# Mutating a minibinder against a tyrosine phosphatase domain protein

The target is a tyrosine specific protein phosphatases domain-containing protein from Actinomycetota.

Target sequence: MNKVKDSVMVSDPASWWRRLCRVTDQLHLCGDLPQSFWGARRNLKGWVDDGITHIVDVRGEYSDEDLVKKLQPQVVYAFHGTHDNGGPQKNSWFNEAVDSVVAAIRADPRNQVVVHCHMGVNRAPSLAFAAMLELGFNITDALTAIRSSRPIARILYADSAVRWYGNRHGWSEQKIAEACREAKNWHKQNPVDAGWVISRIRKEERVNACK

Starting binder sequence: MTLSEILRRYLAVPESPGADSEDGLEQLYELKRAAFEAARRLGLITEEVSRSFRTDESLAAYGRAYLASDLRRND

Backbone model:
């Protein structure tokens, strides 16, 4: 299901923060559940109503595992936390998190996976990219699918994902470097103002914290 | 609220008559977020501490250890 309206290209990145974005037939991206319990309950129910069966949470800061277990126990929850520090993401994290996503997708064509972090800008989109590589997408198609479905996705850890994928599949360092250049060139041709996106979402977060 | 105050309240939720209700779930959800933010401001978030925020049980254990340590620091 495509939750994106024709007008989703409007200027407010905060409207994308918690919008459930369909990237492929079975893969979705989103920001985290709302700060308030009633907002979180409402949004989680919305994910389920839209067909989400699996949640892959990549926030390093905390987990909603017990909330999901109590409110929507039929949903499979996988926690693969990492930090959004701007540096390379570890191969061990990709190994575990990608395997979780790919296993869910391959187990049943009816499974619908949402990958989410806090803002849905860097960590979750980068895991989605890595999972799409493992599912057979080429670099440009995967990056384009993510950005088309979720315009705020910066996909900061795409280089780490490419290196992880190449290492897992026995690529030479030269082949890995060429693939990383392909991803970097794509980013140069498809920029997003990540500072503005993050700033706008943090402003919305502060407004919600005062309610 | 200080991290100690937040954790004390967090540990008290299961002891209340409404612990299994949506009011109890609301309190646990919001106190967990408050505890994480307070711990982050104090510079306490390591990989091990982050894992304590994974479940209600692990956060309760962290809270008991933190409060025991806090009393010793204040003595």
């Amino acid at each position: 299901m495509n939750k994106v309206k024709d007008s989703v290209m409007v200027s407010d990145p905060a409207s994308w923060w918690r919008r459930l974005c369909r990237v492929t037939d079975q893969l979705h991206l989103c920001g985290d559940l709302p700060q308030s319990f009633w907002g979180a309950r409402r949004n989680l129910k919305g994910w389920v109503d839209d067909g989400i069966t699996h949640i892959v949470d990549v926030r390093g800061e905390y987990s909603d595992e017990d909330l999901v277990k109590k409110l929507q126990p039929q949903v499979v929850y996988a926690f693969h936390g990492t930090h959004d520090n701007g540096g390379p993401q570890k191969n061990s994290w990709f190994n575990e998190a990608v395997d979780s996503v790919v296993a869910a997708i391959r187990a049943d064509p009816r499974n619908q996976v949402v990958v989410h972090c806090h803002m849905g800008v860097n960590r979750a989109p980068s895991l989605a990219f890595a999972a799409m590589l493992e599912l057979g997408f080429n670099i440009t198609d995967a990056l384009t699918a993510i950005r088309s479905s979720r315009p705020i996705a910066r996909i900061l850890y795409a280089d780490s994902a490419v290196r992880w994928y190449g290492n897992r599949h026995g690529w030479s360092e030269q082949k890995i470097a060429e693939a990383c250049r392909e991803a970097k060139n794509w980013h140069k041709q498809n920029p997003v103002d990540a500072g503005w996106v993050i700033s706008r979402i943090r402003k919305e977060e502060r407004v919600n914290a005062c309610k | 609220m200080t991290l100690s105050e937040i954790l004390r309240r967090y540990l008290a939720v299961p002891e209340s008559p409404g612990a299994d209700s949506e009011d109890g779930l609301e309190q646990l959800y919001e106190l967990k977020r408050a505890a994480f933010e307070a711990a982050r401001r104090l510079g306490l978030i390591t990989e091990e501490v982050s894992r304590s925020f994974r479940t209600d049980e692990s956060l309760a254990a962290y809270g008991r250890a933190y409060l025991a340590s806090d009393l010793r620091r204040n003595d």

All structures and outcomes are computed rather than measured, with each effect inferred by comparing predicted interfaces.

## Step 1: F36Y

Binder Phe36, in helix 2, rests against target Glu61 and Tyr62. What does adding a hydroxyl to its ring do?

Prediction: Predicted affinity rises sharply, and this variant becomes the current lead. Tyr36 keeps both partners, while binder Arg33 gains a salt bridge to target Asp64. A more polar ring may suit this partly polar patch, although no hydrogen bond from the hydroxyl appears.

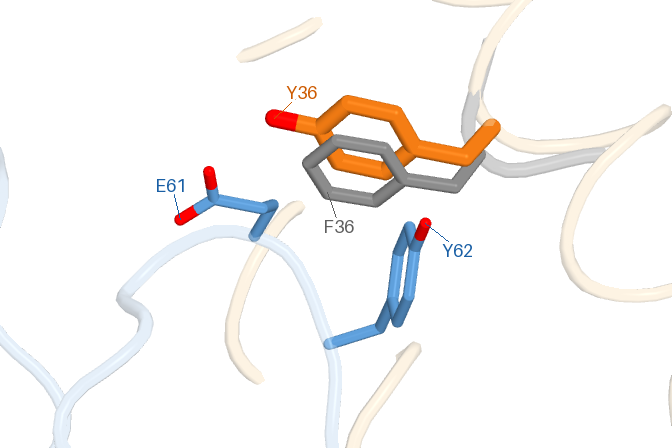
F36Y beside target Glu61 and Tyr62, with the old side chain gray, the new one orange and target residues blue. Here and below, any dashes link polar atoms that lie close in one sampled model; the discussion ignores those that don't recur across predictions.

## Step 2: D20Y+E22T+E26D+E47R

In binder helix 2, Glu22 and Glu26 both touch target Phe37 and Trp38. The former also pairs with target Arg41, and the latter hydrogen-bonds to Trp38. Binder Asp20 (loop) and Glu47 (helix 3) lack stable contacts. What happens when all four change?

Prediction: Predicted binding is greatly reduced, so the lead stands. The binder can no longer be placed reliably. Altering the two contacting glutamates is a plausible cause, but this step cannot separate the mutations.

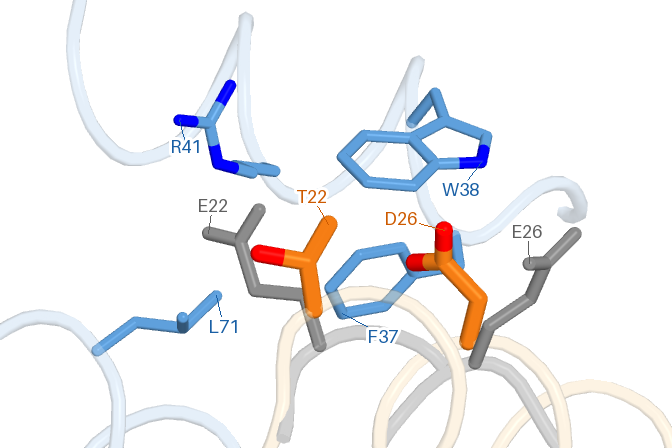
E22T+E26D, overlaid on the earlier pose, with target Phe37, Trp38, Arg41 and Leu71.

## Step 3: R33A

Binder Arg33, in helix 2, lies against target Gln35 and Tyr62 and pairs with Asp64, but sits near the target's positive Arg59. How does alanine fare here?

Prediction: Predicted affinity falls steeply, and the mutation is dropped. No dependable binding arrangement emerges. Alanine removes the charge repulsion but is probably too small to cover Gln35 and Tyr62.

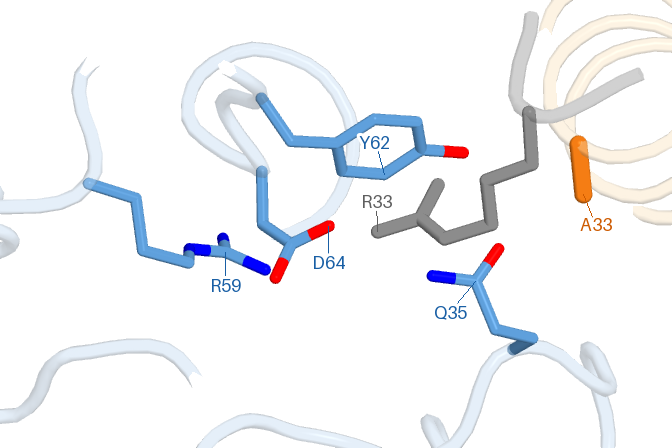
R33A with target Gln35, Arg59, Tyr62 and Asp64.

## Step 4: E22D+L25F+Y36L+E57D

In binder helix 2, Glu22 contacts target Phe37, Trp38 and Arg41; Leu25 meets target Phe37 and Lys70; and Tyr36 meets target Glu61 and Tyr62. Binder Glu57, in helix 4, grazes target Asp66. What is the combined effect of replacing them?

Prediction: Predicted affinity decreases, leaving the lead in place. Asp22 pairs with target Lys70 instead of Arg41, Phe25 adds target Leu67, Leu36 keeps the same neighbours, and Asp57 has no lasting contact. Binder Lys32 loses a hydrogen bond to the backbone of target Ser63, and binder Arg33 trades target Asp64 for Asp32. This rearrangement may be costly, but no single mutation can be blamed.

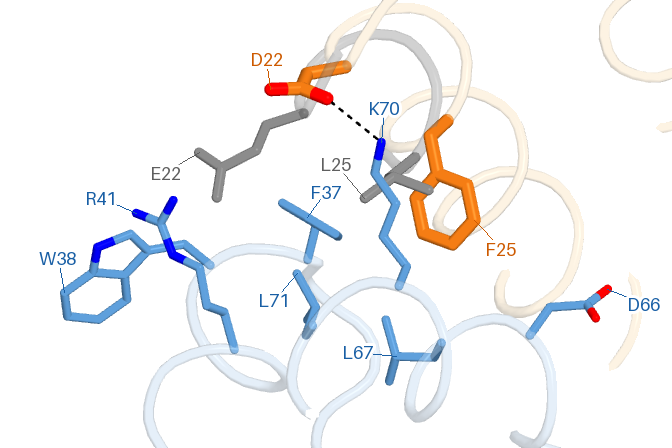
E22D+L25F with target Phe37, Trp38, Arg41, Asp66, Leu67, Lys70 and Leu71.

## Step 5: E26D

Binder Glu26 lies against target Phe37 and Trp38 and hydrogen-bonds to the latter. What follows from shortening it while keeping its charge?

Prediction: There is a large fall in predicted affinity, so Glu26 stays. The binder's placement becomes uncertain, suggesting that reach and shape matter beyond charge. This mutation alone could account for the result of step 2.

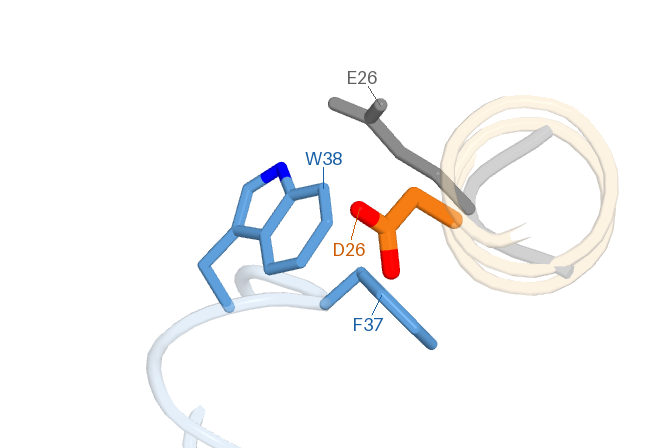
E26D, overlaid on the earlier pose, with target Phe37 and Trp38.

## Step 6: E26Y

Both target partners of binder Glu26, Phe37 and Trp38, are aromatic. How does a tyrosine fare opposite them?

Prediction: Predicted binding is much reduced, and the lead is retained. Tyr26 finds no consistent partner, binder Arg33 loses target Asp64, and binder Phe53 leaves target Tyr62. The bulky ring may not fit where the flexible glutamate does.

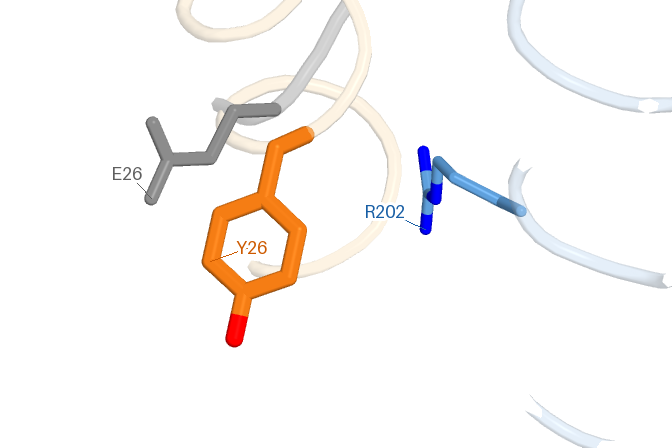
E26Y, with the earlier binder overlaid on the variant's pose and target Arg202 drawn.

## Step 7: R33I

Binder Arg33 touches target Gln35 and Tyr62, with the target's Asp64 attracting it and Arg59 repelling it. What does a branched hydrophobic residue do here?

Prediction: Predicted affinity increases, and R33I joins F36Y in the current lead. Ile33 keeps Gln35 and Tyr62 while giving up both the salt bridge and the repulsion. Taken with the alanine result, this suggests that the position needs nonpolar bulk, which arginine's long stem also supplies.

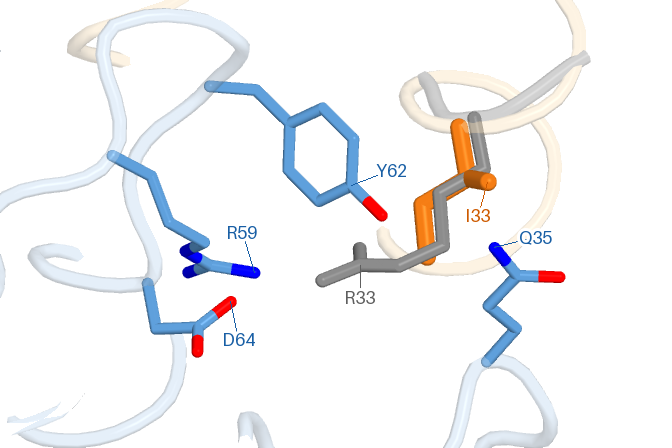
R33I with target Gln35, Arg59, Tyr62 and Asp64.

## Step 8: E37Q

Binder Glu37, in helix 2, has no persistent target contact. Does turning its acid into an amide matter?

Prediction: Predicted binding is essentially unchanged, and the lead keeps Glu37. Gln37 hydrogen-bonds to target Gln35, but that bond may merely replace one with water.

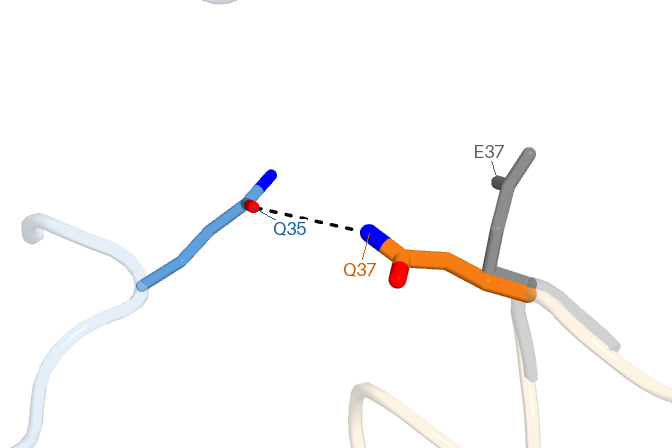
E37Q with target Gln35.

## Step 9: E22D

Binder Glu22 leans on target Phe37 and Trp38 and forms a salt bridge with Arg41. What does the shorter acid do on its own?

Prediction: Predicted affinity holds about level, so the lead stays. Asp22 retains both aromatic neighbours and the salt bridge, which probably explains why shortening is tolerated here, unlike at binder position 26.

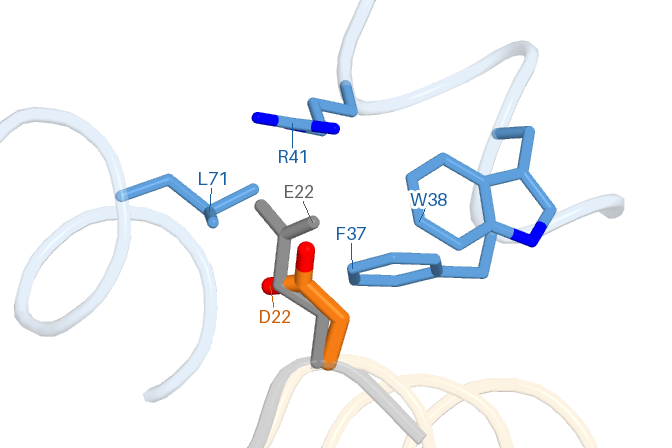
E22D with target Phe37, Trp38, Arg41 and Leu71.

## Step 10: I33N

Binder Ile33 sits against target Gln35 and Tyr62. How does a polar residue of roughly similar size compare?

Prediction: Predicted affinity decreases greatly, and Ile33 is kept. The variant has no trustworthy bound position. Like alanine, asparagine offers little hydrocarbon surface, supporting the inference that nonpolar packing matters here.

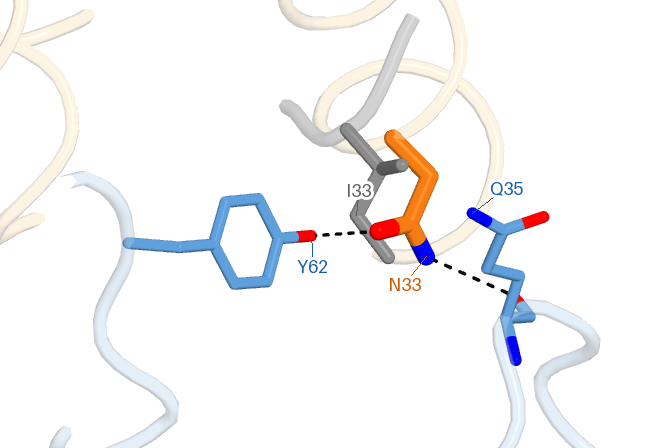
I33N with target Gln35 and Tyr62.

## Step 11: E22I

Binder Glu22 meets both the rings of target Phe37 and Trp38 and the charge of Arg41. What happens when it becomes hydrophobic?

Prediction: Predicted binding is reduced, and the mutation is set aside. Ile22 keeps the rings but loses Arg41, while binder Ser50 gains a hydrogen bond to the backbone of target Gly60. Since either acid serves here, the missing salt bridge is the likely cost.

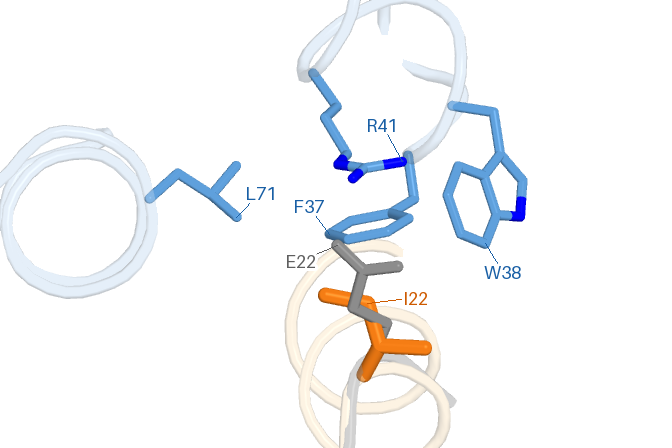
E22I with target Phe37, Trp38, Arg41 and Leu71.

## Step 12: L25R+Y29T+Y36K+F53Y

Binder Tyr29, in helix 2, hydrogen-bonds to the backbone of target Pro34 and touches the target's Gln35, Ser36, Phe37, Ala40 and Leu67. Binder Leu25 meets target Phe37 and Lys70, and binder Tyr36 meets target Glu61 and Tyr62. Binder Phe53, in helix 3, rests on target Tyr62 and shares a backbone hydrogen bond with Ser63. What does replacing all four do?

Prediction: Predicted affinity falls far below that of the lead, which stands. The binder docks differently, with Arg25 against target Gly195 and Ile198 and the other three new residues disengaged. Lost hydrophobic packing is a likely cause, though individual contributions are unresolved.

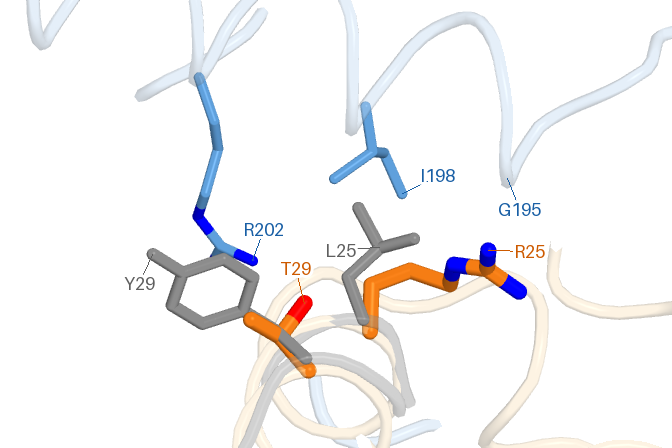
L25R+Y29T, with the earlier binder overlaid on the variant's pose and target Gly195, Ile198 and Arg202 drawn.

## Step 13: T55P

Binder Thr55, in the loop between helices 3 and 4, only brushes target Glu65 and Asp66. What is the effect of a rigid proline?

Prediction: Predicted binding is strongly reduced, so Thr55 remains. Pro55 contacts target Ser63 and Glu65, but binder Arg54 and Asp56 lose their backbone hydrogen bonds to target Ser63 and Asp66, respectively. Proline probably forces the loop out of the shape those bonds require.

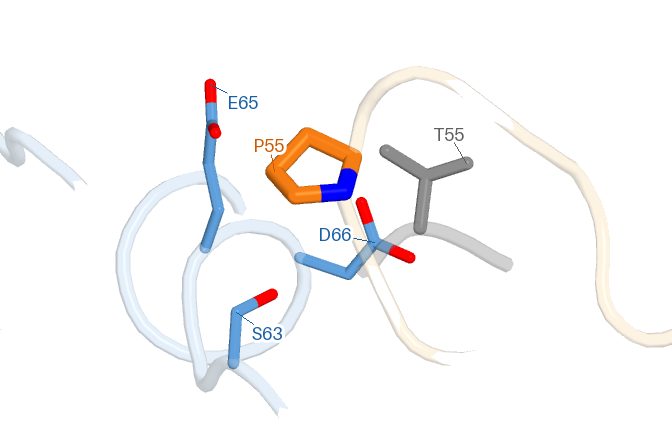
T55P with target Ser63, Glu65 and Asp66.

## Step 14: A19P+L25I+E37Q+R72A

Binder Leu25 touches target Phe37 and Lys70, whereas binder Ala19 (loop), Glu37 (helix 2) and Arg72 (helix 5) have no regular partners. How does the design respond to these four mutations?

Prediction: Predicted binding is improved, and all four enter the current lead. The Pro19 backbone hydrogen-bonds to target Lys70, Ile25 keeps leucine's partners, Gln37 bonds to target Gln35, and Ala72 stays unengaged. Binder Glu26 loses its hydrogen bond to target Trp38, and binder Glu22 its packing against target Arg41, though that salt bridge survives. Proline may steady its loop, but the credit cannot be assigned: only E37Q has been tested alone, with little effect.

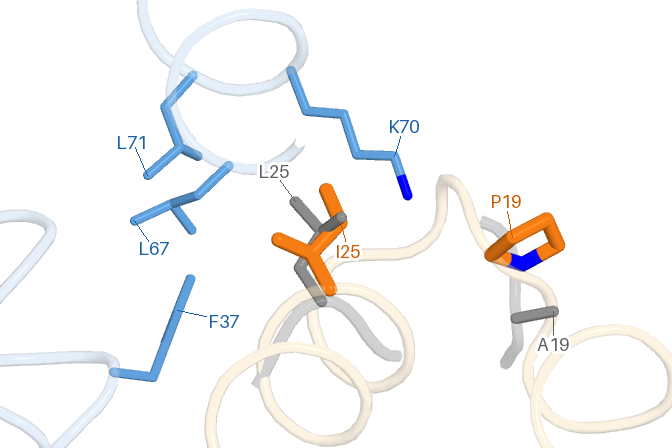
A19P+L25I with target Phe37, Leu67, Lys70 and Leu71.

## Step 15: Y29E

Binder Tyr29 nestles among target Gln35, Ser36, Phe37, Ala40 and Leu67 and hydrogen-bonds to the Pro34 backbone. What does glutamate do in its place?

Prediction: A large decrease in predicted affinity leaves the lead as it is. Glu29 keeps only Phe37 and Leu67 and approaches the target's negative Asp64. The binder shifts, breaking contacts that include those of its Pro19 with target Lys70 and its Ile33 with target Tyr62. Lost ring packing and charge repulsion probably both contribute.

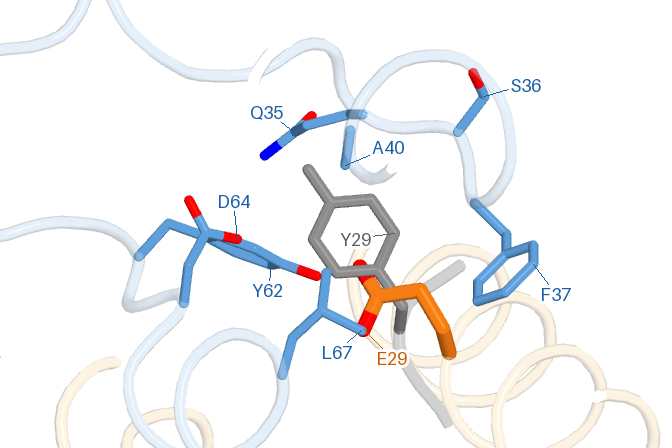
Y29E with target Gln35, Ser36, Phe37, Ala40, Tyr62, Asp64 and Leu67.

## A19P+L25I+R33I+F36Y+E37Q+R72A

The highest-ranked design carries the mutations of steps 1, 7 and 14. Its predicted affinity is far above that of the starting binder, and its interface is modelled with confidence.

Final binder sequence: MTLSEILRRYLAVPESPGPDSEDGIEQLYELKIAAYQAARRLGLITEEVSRSFRTDESLAAYGRAYLASDLARND

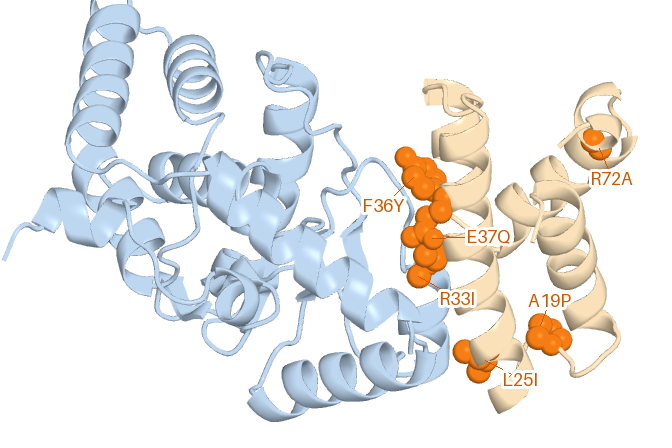
The whole final complex, with the target pale blue, the binder pale orange and side chains that differ from the start as orange spheres.

## What this target wants from a binder

The predictions favor a binder whose helix 2 covers the target's Phe37 and Tyr62 patches with aromatic and nonpolar side chains. On the binder, that means tyrosine at 29, hydrophobic bulk such as isoleucine at 33, and tyrosine over phenylalanine at 36. The leads carry leucine or isoleucine at 25, a position never varied alone.

They also favor glutamate at binder position 26, apparently for its size and shape, since the final design lacks its hydrogen bond to target Trp38. Either acid suits binder position 22, opposite target Arg41. Binder Phe53, Arg54 and Asp56 supply a further anchor through backbone hydrogen bonds to target Ser63 and Asp66 and salt bridges to target Glu65 and Lys70.

In the binder, the predictions argue against alanine or asparagine at 33, aspartate or tyrosine at 26, isoleucine at 22, glutamate at 29 and proline at 55. An added contact does not by itself raise predicted affinity, so each gain should be weighed against the packing and backbone bonds it disturbs.